Designing a minibinder for a TonB C-terminal domain

The target is a Flavobacterium protein containing a TonB C-terminal domain. The binding site takes in a helix, the loop that follows it and a strand at the end of the chain.

Target sequence: MKNYLFLFLCLLTQNLFSQENVDKKALKKEYFTTAEIDVKPEFPGGGEKMYSFIAKNYKIPESKEKIIGKIYIVFIVETDGSILDVKITKDIGHGTGEEAIRVIKMFPKWKPGEKNGEKVRVQYQIPISIN

The 94-residue starting binder: DVEYELFEERLGPNRFLYRIRFQRGDQVANVVILVERDGDDYEIIIDIYPFYDDYELSEEEERYIRRVYRRIRRRLGGRRVRLRIRRRRIRIEQ

Backbone model:
């Protein structure tokens, strides 16, 4: 009789653990690239407004060395339009990437991307070139 | 029709920073002026960063940069200056 009780308790804990793992996995669900979706996420008012927002807020770091190259900023646009997981995947250095992260974190909520009529998480990339 | 802001900052005992931001509606240019003592002389680097491919500084904006430069020169008390002007262009791609 005790063996069935112990087994039953083990099954209950495994079920709770499995449910928790599913919930955690669902919260960390994968994202789409802009190439995989039907409607791309969009800064409020469109891409020209995003461009202007960055230009108005981005403060070029000082440097005796020339600042020339590319900065690639990557982030997730959530289903509610929130901007998360801002990363720099390519940087010039001299504080240029750090300043880009600061500005992107100031973004208002975006219009989320859509696939098959449903809001989805989308990875978005913004390249900045200094020539 | 042009907004301009000037910020001044001391970076160290022999290093000073001046920032000019020009704004014409949605068009923006940053100007970064680094002033650093080098022996008995000063080095001044003026970096000009328009954010748009077709943004050219107007005569008024150029004149404002020269006015800031003259103010800097007066504060340096007639010491010799080596001047470098560097022009770059910032492009935000989509």

All structures and binding effects here are computed, and would need experiments to confirm them. Each mutant is made from the running best, initially the starting binder, and compared with it. Mutations are always in the binder.

What happens with arginine in place of Ile45, a strand residue resting against target Lys64?

Prediction: Binding is expected to be much weaker. Arg45 hydrogen-bonds to the target backbone at Ser63 and Lys64, but binder Arg19 loses its salt bridge to target Glu62. A positive charge beside the lysine may unsettle the loop.

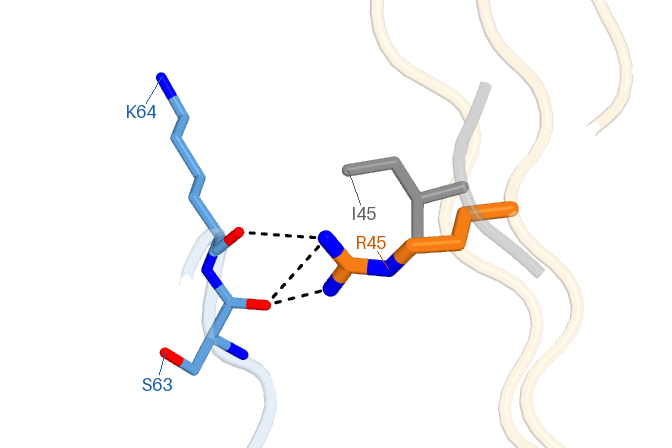
Arginine in place of Ile45 near target Ser63 and Lys64, with the old side chain gray, the new one orange and target residues blue. Each close-up shows one of several predicted models, with close polar atoms joined by dashes; some don't hold up in repeat predictions, and the text doesn't count them.

How does isoleucine fare in place of Arg21, a strand residue that only grazes target Lys56?

Prediction: It comes out behind. Ile21 just brushes target Lys59, and binder Arg19 again loses its salt bridge, so the effect may be indirect.

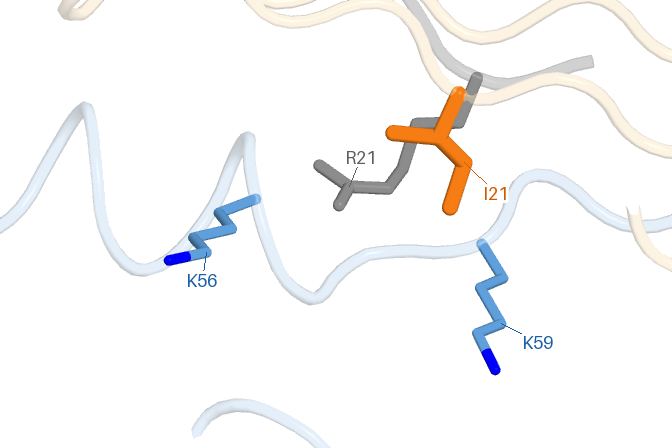
Isoleucine in place of Arg21, with target Lys56 and Lys59.

What about phenylalanine in place of Leu17, which lies against target Glu62 from the same strand?

Prediction: The mutation is computed to be unfavorable. The ring contacts target Pro61 and Glu62, but the glutamate's salt bridge switches from binder Arg19 to Arg15. The extra bulk probably shifts the loop.

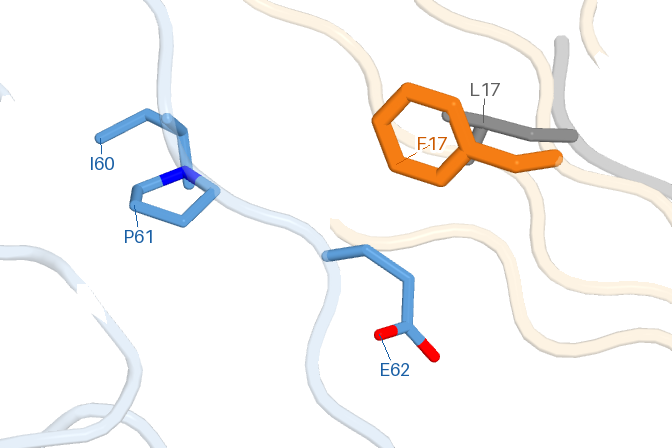
Phenylalanine in place of Leu17, with target Ile60, Pro61 and Glu62.

Binder Arg19, also on that strand, hydrogen-bonds to the backbone of target Ile60 as well as pairing with Glu62. What does valine do in its place?

Prediction: It is predicted to impair binding severely, and no reliable binding position emerges. Valine's short, nonpolar side chain can make neither interaction.

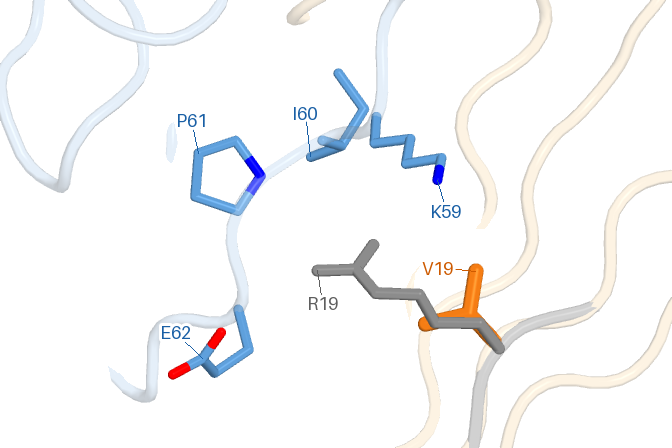
Valine in place of Arg19, overlaid on the earlier design's pose, with target residues Lys59 to Glu62.

What follows from glutamine in place of Arg19 together with lysine in place of Glu36, a strand residue salt-bridged to target Lys64?

Prediction: This mutant falls far behind, with its placement uncertain. Both salt bridges lose the charge they need, though the two effects cannot be separated.

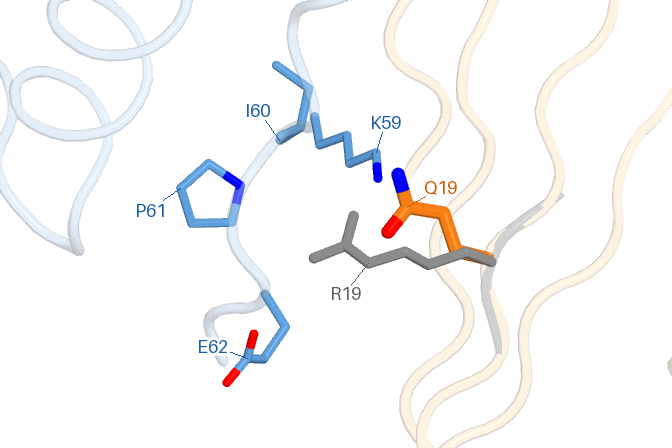
Glutamine in place of Arg19, overlaid on the earlier design's pose, with target residues Lys59 to Glu62.

How does leucine do in place of Phe51, a loop residue nestled against target Ala55 and Tyr58?

Prediction: It is expected to hurt greatly, leaving no dependable model of the complex. Leucine is hydrophobic too, but may be too small to fill the ring's space.

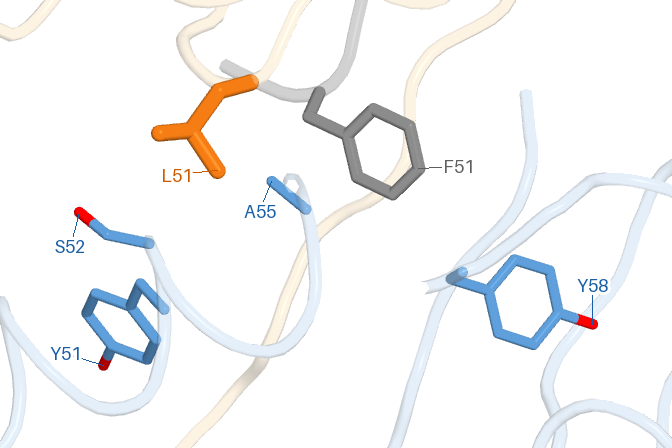
Leucine in place of Phe51, with target Tyr51, Ser52, Ala55 and Tyr58.

What is the effect of glutamate in place of Tyr49, a strand residue covering target Ile60 and Ile130?

Prediction: The change is computed to be highly unfavorable, and the binder's position becomes uncertain. A charge is probably costly against two nonpolar side chains.

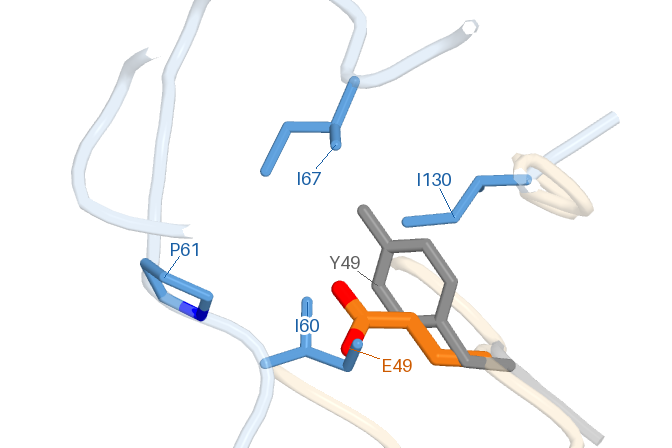
Glutamate in place of Tyr49, overlaid on the earlier design's pose, with target Ile60, Pro61, Ile67 and Ile130.

Binder Arg88, in a loop, touches target Ile68, Ile130 and Asn131 and sits near the like charge of Lys66. What happens with alanine in its place?

Prediction: The mutant comes out far behind and cannot be placed with confidence. Alanine removes the repulsion, but presumably gives up too much contact.

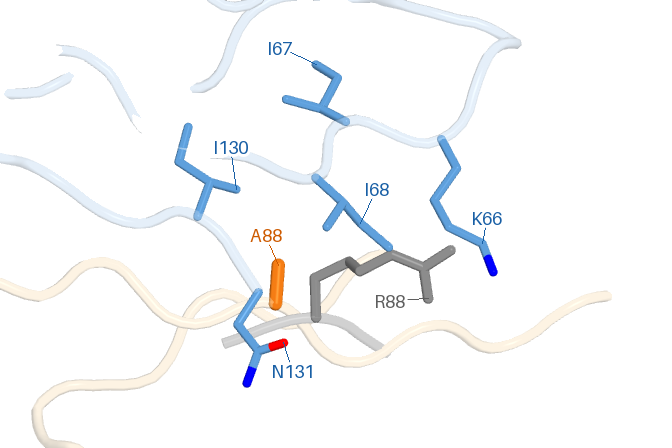
Alanine in place of Arg88, with target Lys66, Ile67, Ile68, Ile130 and Asn131.

What about arginine in place of Glu43, a strand residue that forms a salt bridge with target Lys64?

Prediction: It is predicted to weaken binding sharply. Arg43 brings positive charge close to the lysine, likely turning attraction into repulsion. Binder Arg19 also loses its salt bridge.

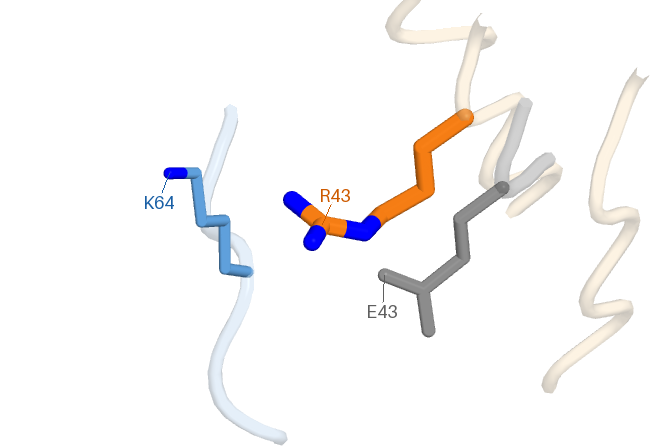
Arginine in place of Glu43, with target Lys64.

Binder Ile90 lies on the strand that pairs with the target's last strand, and contacts target Ile60 and Ile130. How does valine fare in its place?

Prediction: It is predicted to improve binding, and this mutant becomes the running best. Val90 keeps the Ile130 contact, and its backbone hydrogen-bonds to target Tyr51. Binder Phe51 now reaches target Ile60, suggesting that the smaller side chain lets the surfaces settle together.

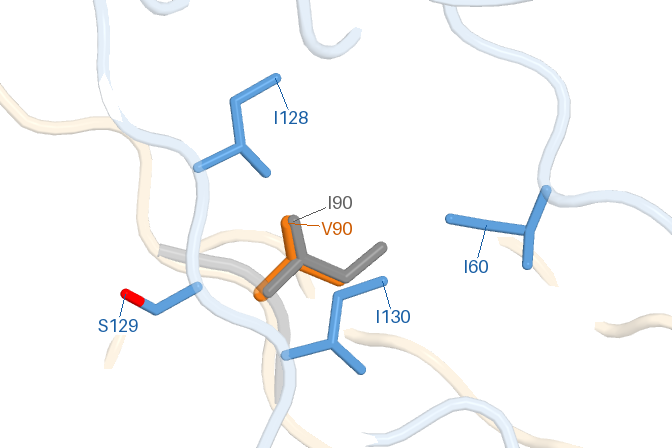
Valine in place of Ile90, with target Ile60, Ile128, Ser129 and Ile130.

Binder Phe51 now contacts target Ala55, Tyr58 and Ile60, while its backbone hydrogen-bonds to Tyr51. What does methionine do in its place?

Prediction: It is expected to hurt. Met51 touches the same three side chains but lacks the hydrogen bond. Taken with the leucine mutant, this suggests that a broad, rigid ring fits best.

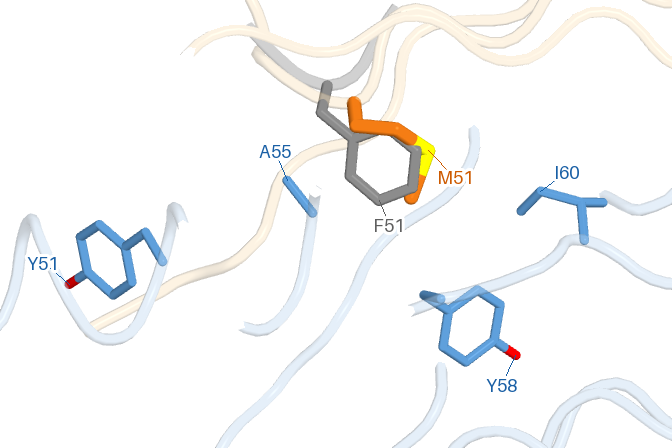
Methionine in place of Phe51, with target Tyr51, Ala55, Tyr58 and Ile60.

What happens with phenylalanine in place of Arg19, the partner of target Glu62 and the Ile60 backbone?

Prediction: Modelled binding is far weaker, with no trustworthy arrangement of the two chains. As with valine, the likely cause is the missing charge and hydrogen-bond donors, which bulk cannot replace.

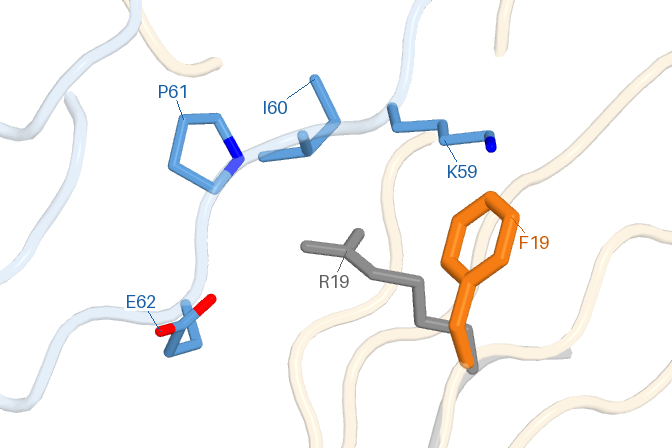
Phenylalanine in place of Arg19, overlaid on the earlier design's pose, with target residues Lys59 to Glu62.

How does glutamine do in place of Arg88, which sits by target Lys66 and touches Ile68, Ile130 and Asn131?

Prediction: It is computed to be favorable and is carried forward. Gln88 rests against target Lys66 and Asn131 and hydrogen-bonds to the Ile67 backbone. It probably relieves the repulsion while keeping the reach and polarity that alanine lacks.

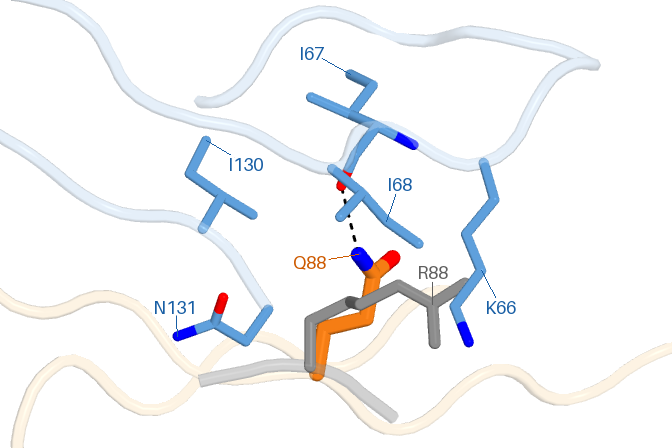
Glutamine in place of Arg88, with target Lys66, Ile67, Ile68, Ile130 and Asn131.

On the binder's strands, Gly12 has no lasting target contact, and Asn30 only skims target Tyr58, Lys59 and Ile60. What follows from alanine in place of Gly12 plus glutamine in place of Asn30?

Prediction: The pair is predicted to strengthen binding, giving a new running best. Gln30 hydrogen-bonds to the target backbone at Ala55, Tyr58 and Ile60, although binder Phe51 loses contact with Tyr58. Ala12 still has no steady partner. Glutamine's extra length is a plausible explanation, but alanine may also steady its strand, and neither mutation is tried alone.

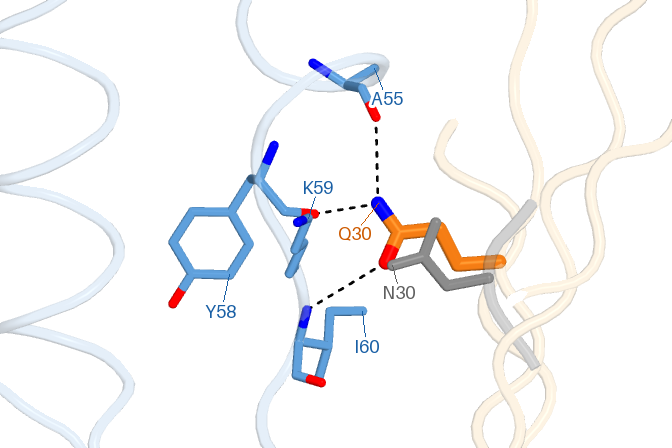
Glutamine in place of Asn30, with target Ala55, Tyr58, Lys59 and Ile60.

What about lysine in place of Arg21, which makes only glancing contact with target Lys56?

Prediction: Expected binding is about the same, so arginine stays. Lys21 hydrogen-bonds to the Lys56 backbone without evident benefit. Given the isoleucine result, a long, positive side chain may be what suits this position.

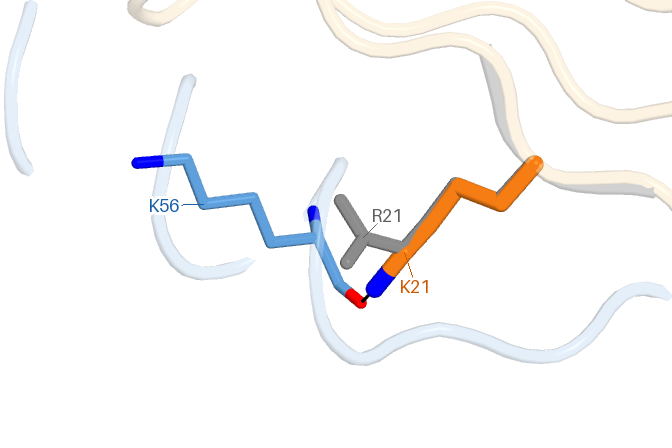
Lysine in place of Arg21, with target Lys56.

In the binder's loops, Asp26 contacts target Ser52 and forms salt bridges with Lys49 and Lys56, while Tyr52 leans on target Tyr51. What happens with leucine in place of Asp26 and phenylalanine in place of Tyr52?

Prediction: The mutant comes out roughly level and is not kept. Leu26 lies against target Glu48 and Ser52, and Phe52 keeps the Tyr51 contact. The new packing may offset the lost salt bridges.

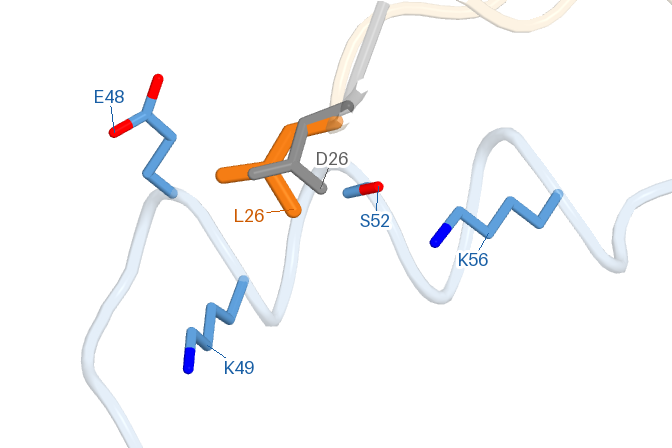
Leucine in place of Asp26, with target Glu48, Lys49, Ser52 and Lys56.

And how does phenylalanine alone fare in place of binder Tyr52, against target Tyr51?

Prediction: It is computed to make little difference, and the running best stands. Phe52 touches target Tyr51 and Ala55, so the hydroxyl seems dispensable. This also suggests that leucine at position 26 is close to neutral.

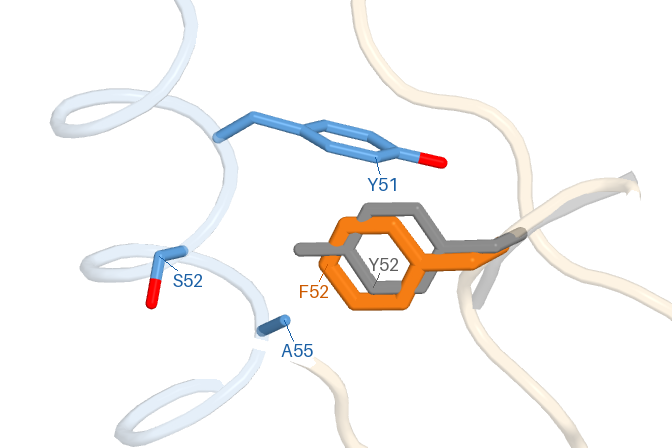
Phenylalanine in place of Tyr52, with target Tyr51, Ser52 and Ala55.

The best design overall carries Ala12, Gln30, Gln88 and Val90. It comes out far ahead of the starting binder in the prediction, with a confidently modelled interface.

Final sequence: DVEYELFEERLAPNRFLYRIRFQRGDQVAQVVILVERDGDDYEIIIDIYPFYDDYELSEEEERYIRRVYRRIRRRLGGRRVRLRIRRQRVRIEQ

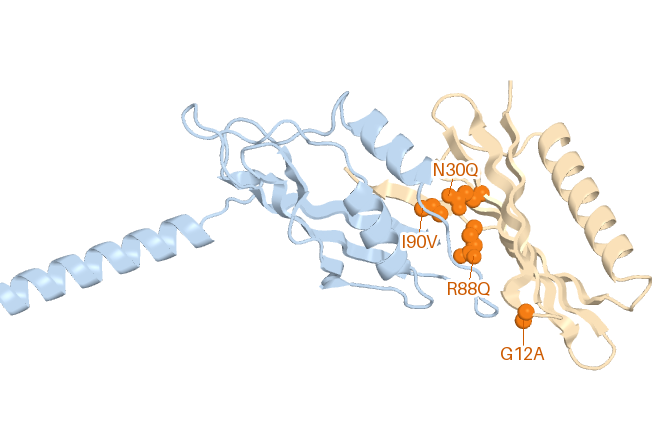
The whole final complex, with the target pale blue, the binder pale orange and the side chains that differ from the start as orange spheres.

For this target, the predictions favor a binder that pairs backbone to backbone with target Pro127, Ser129 and Asn131 and covers the neighboring nonpolar surface. That calls for aromatic rings at binder positions 49 and 51, over target Ile60, Ile130 and Ala55, and a compact valine at 90. Along the target's loop, they favor arginine at 19 for Glu62 and the Ile60 backbone, and a neutral glutamine at 88 beside Lys66. Glutamine at 30, adopted together with alanine at 12, reaches exposed target backbone. Near target Lys64, the favored design keeps glutamate at 36 and 43 and isoleucine at 45.

The predictions argue against added positive charge near target Lys64, nonpolar residues at binder position 19, glutamate at 49 and alanine at 88. They also disfavor phenylalanine at 17, isoleucine at 21, and leucine or methionine at 51. Positions 26 and 52 appear to leave more freedom.